# Reading a nanobody interface with a SirA family protein

The target is a SirA family protein from Shewanella: MTFIDLTHYRCPLALVKLKMALKQLPSGDVLRVQLKDSGSRQDVPRFLEKANWQYVEIQNDAEILVLSITRGD

The starting binder is a nanobody (VHH): ELQLVESGGGLVQAGGSLTVSCAASGRTLSIYIQGWSRQAPGKERELVAVIFRNGIIDYADTVKGRFTISRDNAKNTLYLQMNSLKPEDTAMYYCAAQGHGSDRKAYWGQGTQVTVSG

A model of the two together, with the target as the first chain:
């Protein structure tokens, strides 16, 4: 399992960093990501859905969004 | 429409084990991201375990090493084996299934109560 803390970034930089981490994600592994910025919390899930990544919300409250992400197929 | 029914909850002593089950009907569970969540009184619901469509599994840190998620596709059933139970594991346990891609609709069961005494 790989972890990335993106709570200090806004889009587009947050999404760029996420995409770089996803490119390096081994097949059969999970990426956990933390997001805080409202733009990133909206844009990241949209990207994951469009790019056919699987994800679930570990935590989603006013302070933080935590996702668990793995490859689609 | 996918329907989920949990069972197997009950009272167990600390250190004990329990398996809860989630029987699905209406649709095949394997097309969904499948998981277990729990909610204790006065707390928010938390994810416990998930199986992704490709079979990759993730666990909450609080249960890793003690709980095992599994599925039986032939029975269309999801399981959670809980070992080394602690009083803090006391909660209503919910089965969940979530669509992938553009169809992100989530389906939830009614829950099964697990109470750990001691």
């Amino acid at each position: 399992m790989t972890f990335i803390d993106l709570t200090h970034y806004r889009c587009p930089l947050a999404l760029v960093k996420l995409k770089m981490a996803l490119k390096q994600l081994p097949s059969g592994d999970v990426l956990r990501v933390q997001l805080k910025d409202s733009g990133s919390r909206q844009d990241v899930p949209r990207f994951l859905e469009k790019a056919n990544w699987q994800y679930v919300e570990i935590q989603n409250d006013a302070e933080i969004l935590v996702l668990s992400i793995t490859r689609g197929d | 429409e996918l329907q989920l029914v949990e069972s197997g909850g009950g009272l167990v002593q600390a250190g004990g084990s329990l398996t809860v089950s989630c029987a699905a009907s209406g649709r095949t569970l394997s097309i969904y991201i499948q998981g277990w969540s729990r909610q204790a009184p006065g707390k928010e619901r938390e994810l416990v375990a998930v199986i992704f469509r490709n079979g990759i599994i993730d666990y909450a840190d609080t249960v890793k090493g003690r709980f095992t998620i599994s599925r039986d596709n032939a029975k269309n059933t999801l399981y959670l084996q809980m070992n080394s139970l602690k009083p803090e594991d006391t909660a209503m346990y919910y089965c969940a299934a979530q669509g992938h891609g553009s169809d992100r609709k989530a389906y939830w069961g009614q829950g099964t109560q697990v109470t750990v005494s001691g």

Numbering runs sequentially along each chain and follows no antibody scheme. All structures here are computed, and each mutation's effect is inferred from the predicted interface rather than measured.

The site lies mostly on the target's strands, which carry Val30, Arg32, Gln54 through Ile58, Ser68 and Thr70. Around them are Glu49, in a helix, and loop residues such as Gly28, Asn52 and Asp73. The binder meets this surface with its three variable loops (CDR1, CDR2 and CDR3) and part of its framework. Each round is compared with the baseline, the best design so far.

## Round 1

What happens with glutamine in place of His100, in the binder's CDR3?

Prediction: The modelled interaction is about as strong as before, and the baseline stays. Histidine hydrogen-bonds to target Asn52 and rests against target Gln54. Glutamine keeps the bond but loses the packing, which suggests that this packing contributes little.

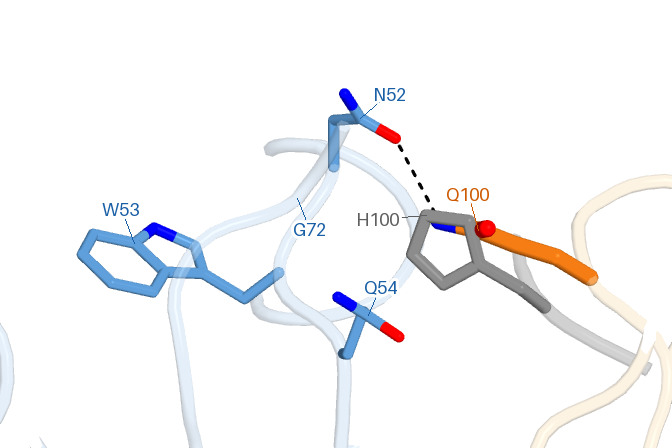
Glutamine (orange) in place of His100 (gray), with target Asn52, Trp53, Gln54 and Gly72 in blue. The close-ups each come from a single predicted structure, whose polar contacts are dashed; a bond that most other predictions lack is treated as absent in the text.

## Round 2

How does the binder fare with threonine in place of Arg104, also in CDR3?

Prediction: Predicted affinity hardly moves, so arginine remains. Arginine lies against target Glu49 and Tyr55 and hydrogen-bonds to the latter, whereas the shorter threonine touches and bonds to Glu49 alone. Binder Gln98 picks up a bond to the Tyr55 backbone, perhaps compensating, although binder Asn54 loses its bonds to target Gln54 and Arg71.

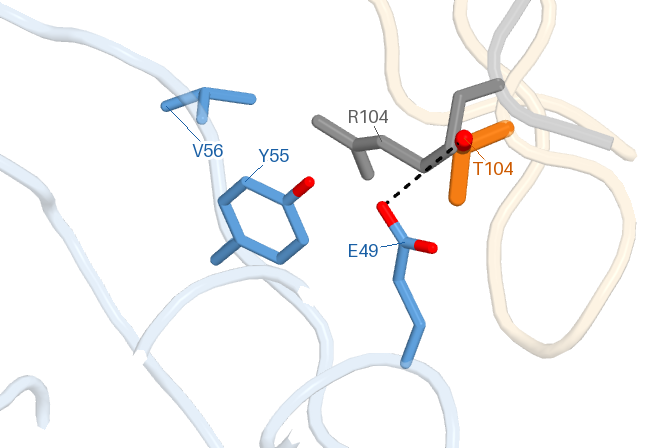
Threonine in place of Arg104, with target Glu49, Tyr55 and Val56.

## Round 3

What should we expect from threonine in place of Arg53, in CDR2?

Prediction: The modelled interaction gets stronger, and Thr53 enters the baseline. Arginine holds target Gln54 only through a backbone hydrogen bond. Threonine keeps that bond, adds one from its side chain and packs against the glutamine. A short side chain bearing a hydroxyl seems well suited to so near a polar partner.

Elsewhere, binder His100 gains a bond to target Asp73, while binder Asn54 loses its bond to target Gln54 and binder Ile56 stops packing against target Thr70.

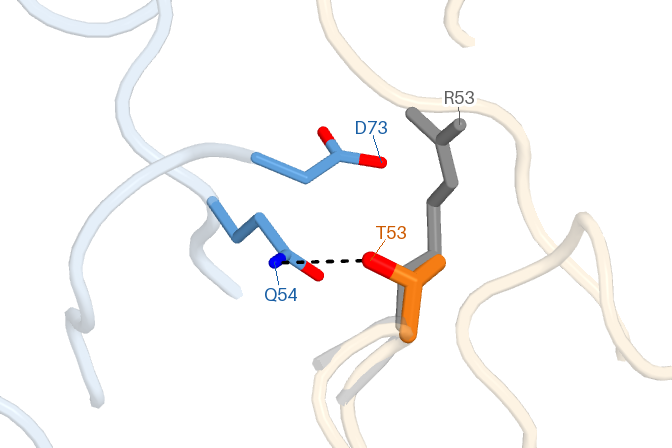
Threonine in place of Arg53, with target Gln54 and Asp73.

## Round 4

What does histidine in place of Phe52, in CDR2, do?

Prediction: This variant is predicted to bind far worse, and phenylalanine stays. The phenyl ring spreads across target Gln54, Tyr55, Val56, Ser68 and Thr70. Histidine loses Tyr55 and Val56, and binder His100 also loses its bond to target Asp73. A smaller, more polar ring is probably a poor cover for this strand surface.

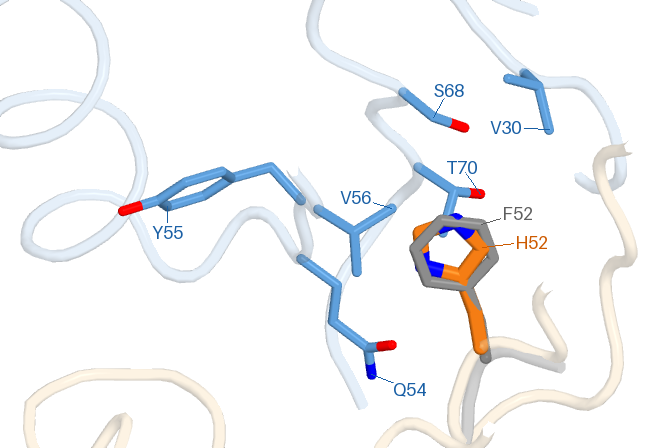
Histidine in place of Phe52, with target Gln54, Tyr55, Val56, Ser68 and Thr70.

## Round 5

What follows from pairing glutamine in place of Tyr59, in CDR2, with tyrosine in place of His100, in CDR3?

Prediction: Predicted binding is stronger, and both mutations are carried forward. Binder position 59 bonds to target Arg32 through its backbone, which either residue can do. At position 100, histidine contacts target Gln54 and Asp73, whereas tyrosine lies against target Asn52, Gln54 and Gly72 and hydrogen-bonds to the Asp73 backbone. Binder Ile56 also gains contact with target Asp29.

The contacts change more at position 100, but because the mutations arrive together, neither can be given the credit.

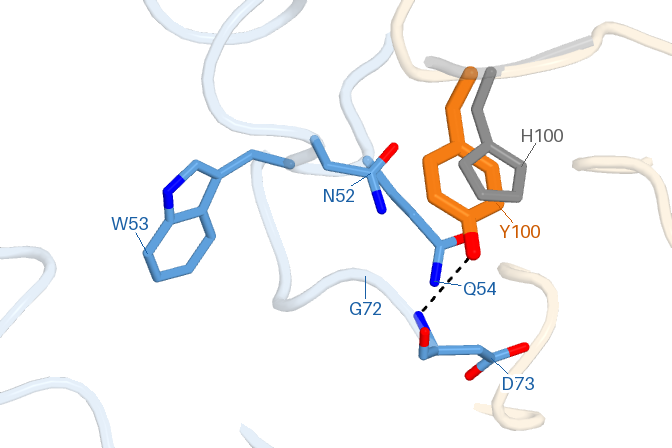
Tyrosine in place of His100, with target Asn52, Gln54, Gly72 and Asp73.

## Round 6

How does the interface respond to glutamine in place of Phe52?

Prediction: Predicted affinity decreases sharply, and the baseline is unchanged. The variant cannot be placed on the target reliably, so there are no new contacts to interpret. A flexible, polar amide presumably cannot replace the ring's broad contact with the target's strands.

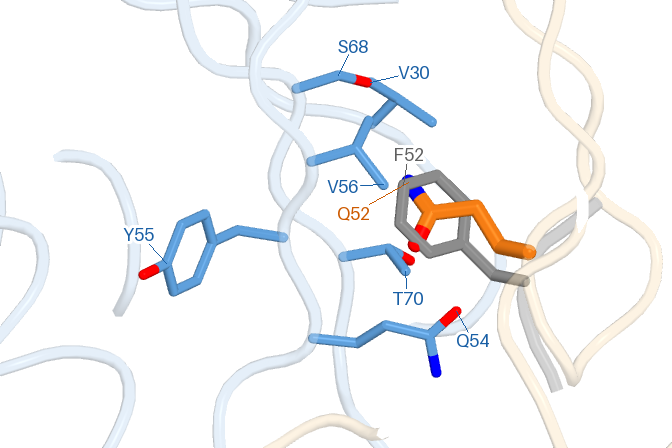
Glutamine in place of Phe52, with target Gln54, Tyr55, Val56, Ser68 and Thr70.

## Round 7

Which way does alanine in place of Ile56, in CDR2, move the design?

Prediction: The mutation is expected to enhance affinity, and Ala56 joins the baseline. Isoleucine sits against target Gly28, Asp29 and Val30, while alanine only grazes Gly28, Val30 and Thr70.

The new contacts come from its neighbours. Binder Phe52 reaches target Val30, binder Asn54 hydrogen-bonds to target Thr70, and binder Asp58 meets target Met1. Removing bulk may let the rest of the loop settle more closely.

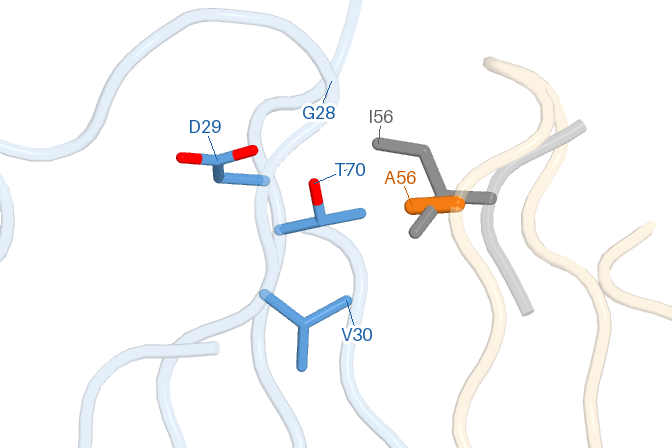
Alanine in place of Ile56, with target Gly28, Asp29, Val30 and Thr70.

## Round 8

What is the effect of phenylalanine in place of Tyr100?

Prediction: Predicted binding is essentially unchanged, and tyrosine is kept. Both rings lie against target Asn52, Gln54 and Gly72. Without the hydroxyl, the hydrogen bond to the backbone of target Asp73 disappears, so that bond appears to add little.

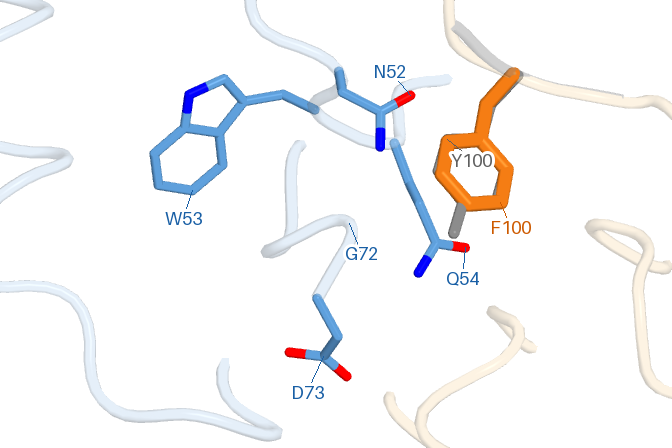
Phenylalanine in place of Tyr100, with target Asn52, Gln54, Gly72 and Asp73.

## Round 9

What about threonine in place of Ile57, in CDR2?

Prediction: The variant is predicted to bind about as well, and isoleucine stays. Either side chain only brushes target Met1 and Val30, which may be why the added polarity matters so little. Binder Leu47, in the framework, gains contact with target Val56 without evident benefit.

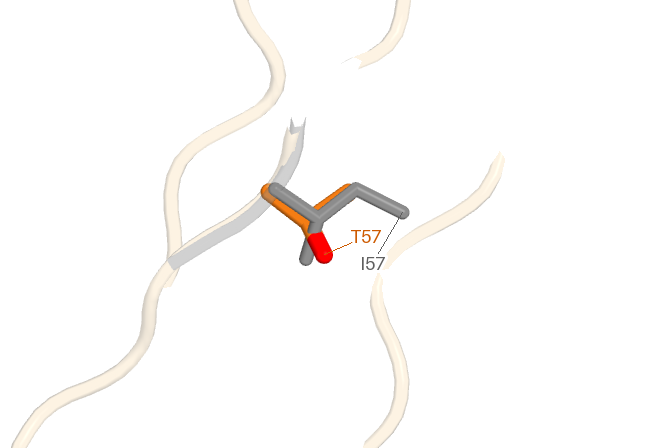
Threonine in place of Ile57, with no target residue near enough to be drawn.

## Round 10

How does serine in place of Phe52 compare with the baseline?

Prediction: The modelled interaction gets much weaker, so the mutation is dropped. Phenylalanine now spans target Val30, Gln54, Tyr55, Val56, Ser68 and Thr70, of which serine reaches only Thr70. Binder Asn54 also loses its bond to that threonine. Such a small side chain probably leaves most of the patch uncovered.

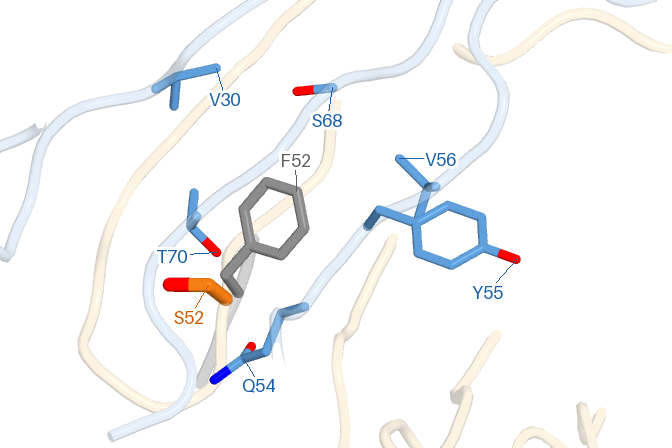
Serine in place of Phe52, with target Val30, Gln54, Tyr55, Val56, Ser68 and Thr70.

## Round 11

What happens when leucine in place of Phe52 is combined with serine in place of Thr53?

Prediction: Together they are expected to reduce affinity greatly, and neither is kept. Leucine retains target Gln54 and Thr70 but gives up Val30, Tyr55, Val56 and Ser68. Serine preserves the hydrogen bonds to target Gln54 but, lacking threonine's methyl group, no longer packs against it. Binder Asp58 gains contact with target Ile58. This round alone cannot divide the loss between the mutations.

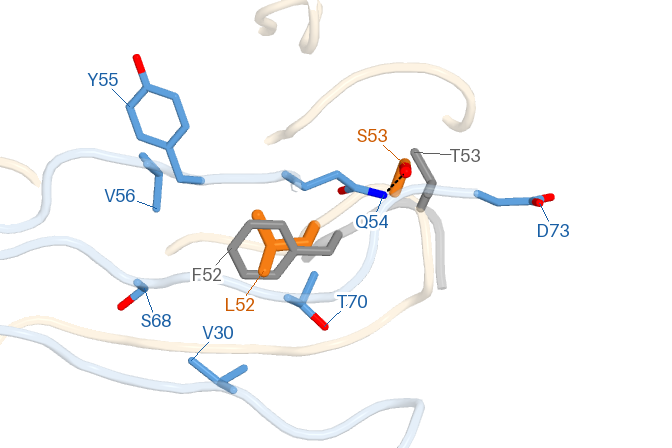
Leucine in place of Phe52 and serine in place of Thr53, with target Val30, Gln54, Tyr55, Val56 and Thr70.

## Round 12

Where does tyrosine in place of Arg104 leave the design?

Prediction: Modelled affinity stays about level, and arginine is retained. Tyrosine still rests on target Glu49 and Tyr55. It forfeits the salt bridge to Glu49 and the bond to the Tyr55 backbone, bonding to the backbone of target Trp53 instead.

Binder Gln98 and Gly101 add hydrogen bonds to target Tyr55 and Asn52, respectively, and binder Ile33, in CDR1, meets target Val56. The gains and losses seem to cancel.

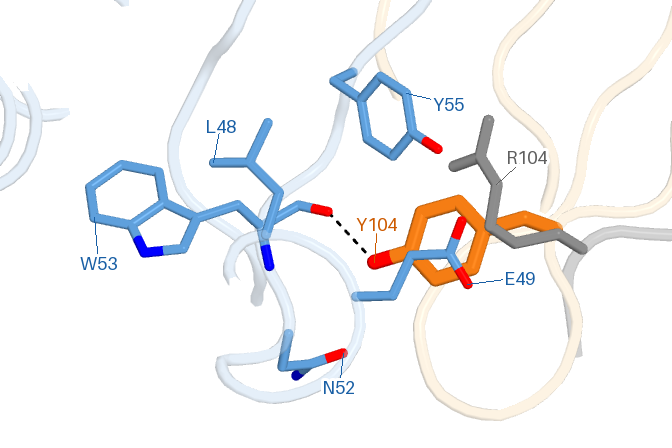
Tyrosine in place of Arg104, with target Glu49, Asn52, Trp53 and Tyr55.

## Round 13

What does leucine in place of Phe52 do on its own?

Prediction: Predicted binding is far weaker, and the baseline holds. Of the ring's partners, only target Gln54 and Thr70 remain. Binder Ile33 shifts from target Gln54 to Val56, and binder Asp58 picks up target Ile58.

Leucine thus produces a large loss without the serine of round 11. Being hydrophobic is apparently not enough here, and the ring's breadth and flatness probably matter too.

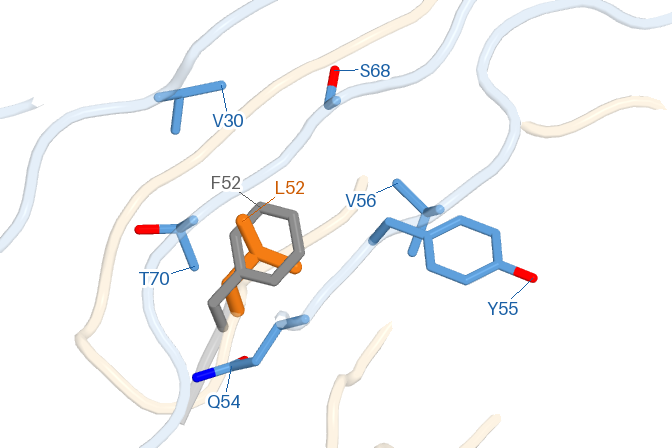
Leucine in place of Phe52, with target Val30, Gln54, Tyr55, Val56, Ser68 and Thr70.

## Round 14

What should we expect from valine in place of Phe52?

Prediction: The design is predicted to bind much worse, so phenylalanine remains. Valine, like leucine, reaches only target Gln54 and Thr70, and seems too short to span the patch. The losses spread, as binder Asn54, Asp58 and Tyr100 lose contacts with target Thr70, Met1 and Gly72, respectively.

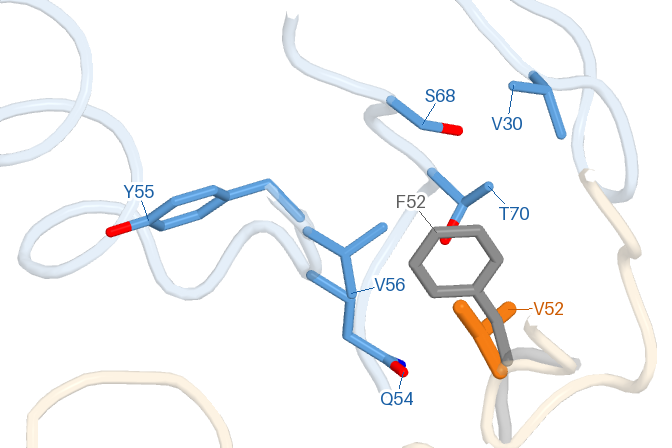
Valine in place of Phe52, with target Val30, Gln54, Tyr55, Val56, Ser68 and Thr70.

## Round 15

How does the binder fare with asparagine in place of Arg104?

Prediction: Little change in affinity is expected, and the baseline keeps arginine. Asparagine replaces the salt bridge to target Glu49 with a hydrogen bond and gives up the packing there, along with the contacts to target Tyr55. As with threonine and tyrosine, binder Gln98 takes over bonding to the Tyr55 backbone, which may explain the tolerance.

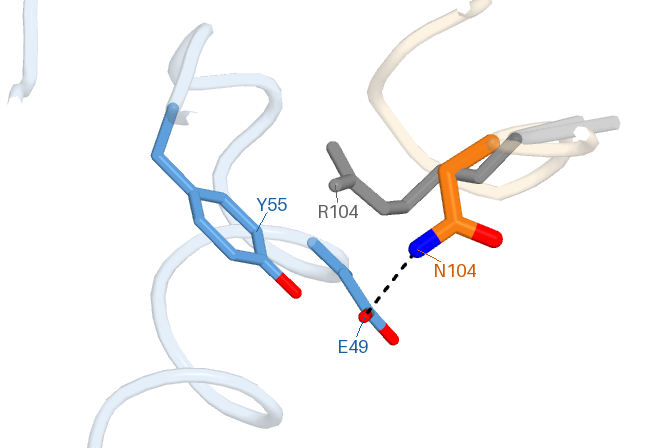
Asparagine in place of Arg104, with target Glu49 and Tyr55.

## Round 16

What comes of threonine in place of Tyr100?

Prediction: The modelled interaction is much the same, and tyrosine stays. Threonine keeps target Gln54 but loses Asn52, Gly72 and the bond to Asp73, while binder Ile33 moves from target Gln54 to Val56. The contacts do not explain why these losses cost so little.

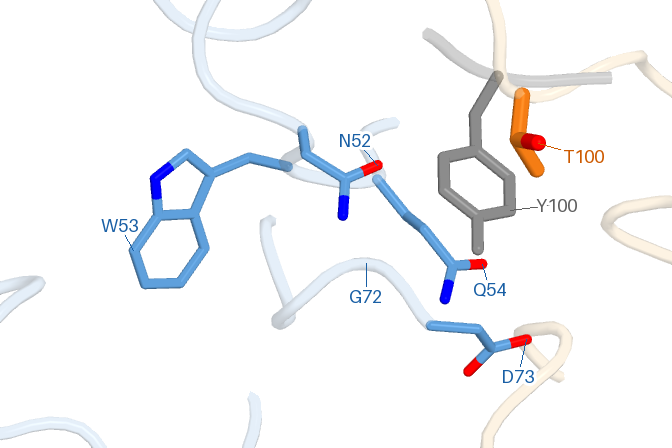
Threonine in place of Tyr100, with target Asn52, Gln54, Gly72 and Asp73.

## What this target wants from a binder

The best design comes from round 7 and is predicted to bind far better than the start. It has threonine in place of Arg53, alanine in place of Ile56, glutamine in place of Tyr59 and tyrosine in place of His100.

Its sequence is: ELQLVESGGGLVQAGGSLTVSCAASGRTLSIYIQGWSRQAPGKERELVAVIFTNGAIDQADTVKGRFTISRDNAKNTLYLQMNSLKPEDTAMYYCAAQGYGSDRKAYWGQGTQVTVSG

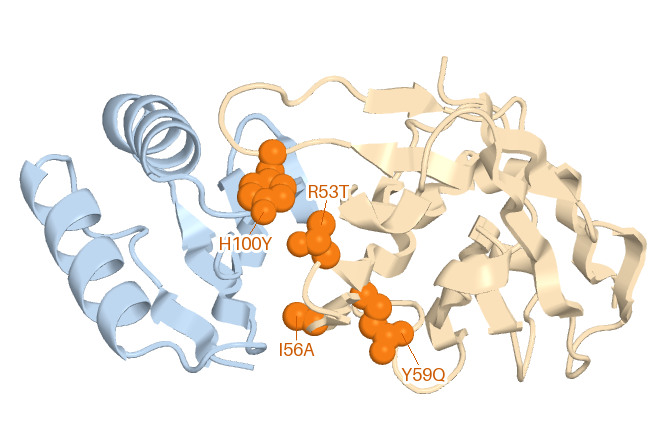
The whole final complex, with the target pale blue, the binder pale orange and the side chains that differ from the start as orange spheres.

The predictions favor an interface built around CDR2, with Phe52 laying a broad, nonpolar ring across the target's strands. Beside it they favor threonine at binder position 53, short and able to hydrogen-bond to target Gln54, and a small side chain at position 56.

In the model, binder Asp58 and Asp61 form salt bridges with target Arg32, and binder Leu47 and Val50 make nonpolar contact with target Ile58 and Val56, although no round tests these positions. Binder positions 57, 100 and 104 are more permissive. Gln59 and Tyr100 are favored as a pair, yet phenylalanine or threonine serves about as well at 100, and position 104 needs no positive charge.

Above all, the predictions argue against a smaller or more polar replacement for Phe52, including hydrophobic leucine and valine. They also disfavor the long arginine at binder position 53 and the bulky isoleucine at 56.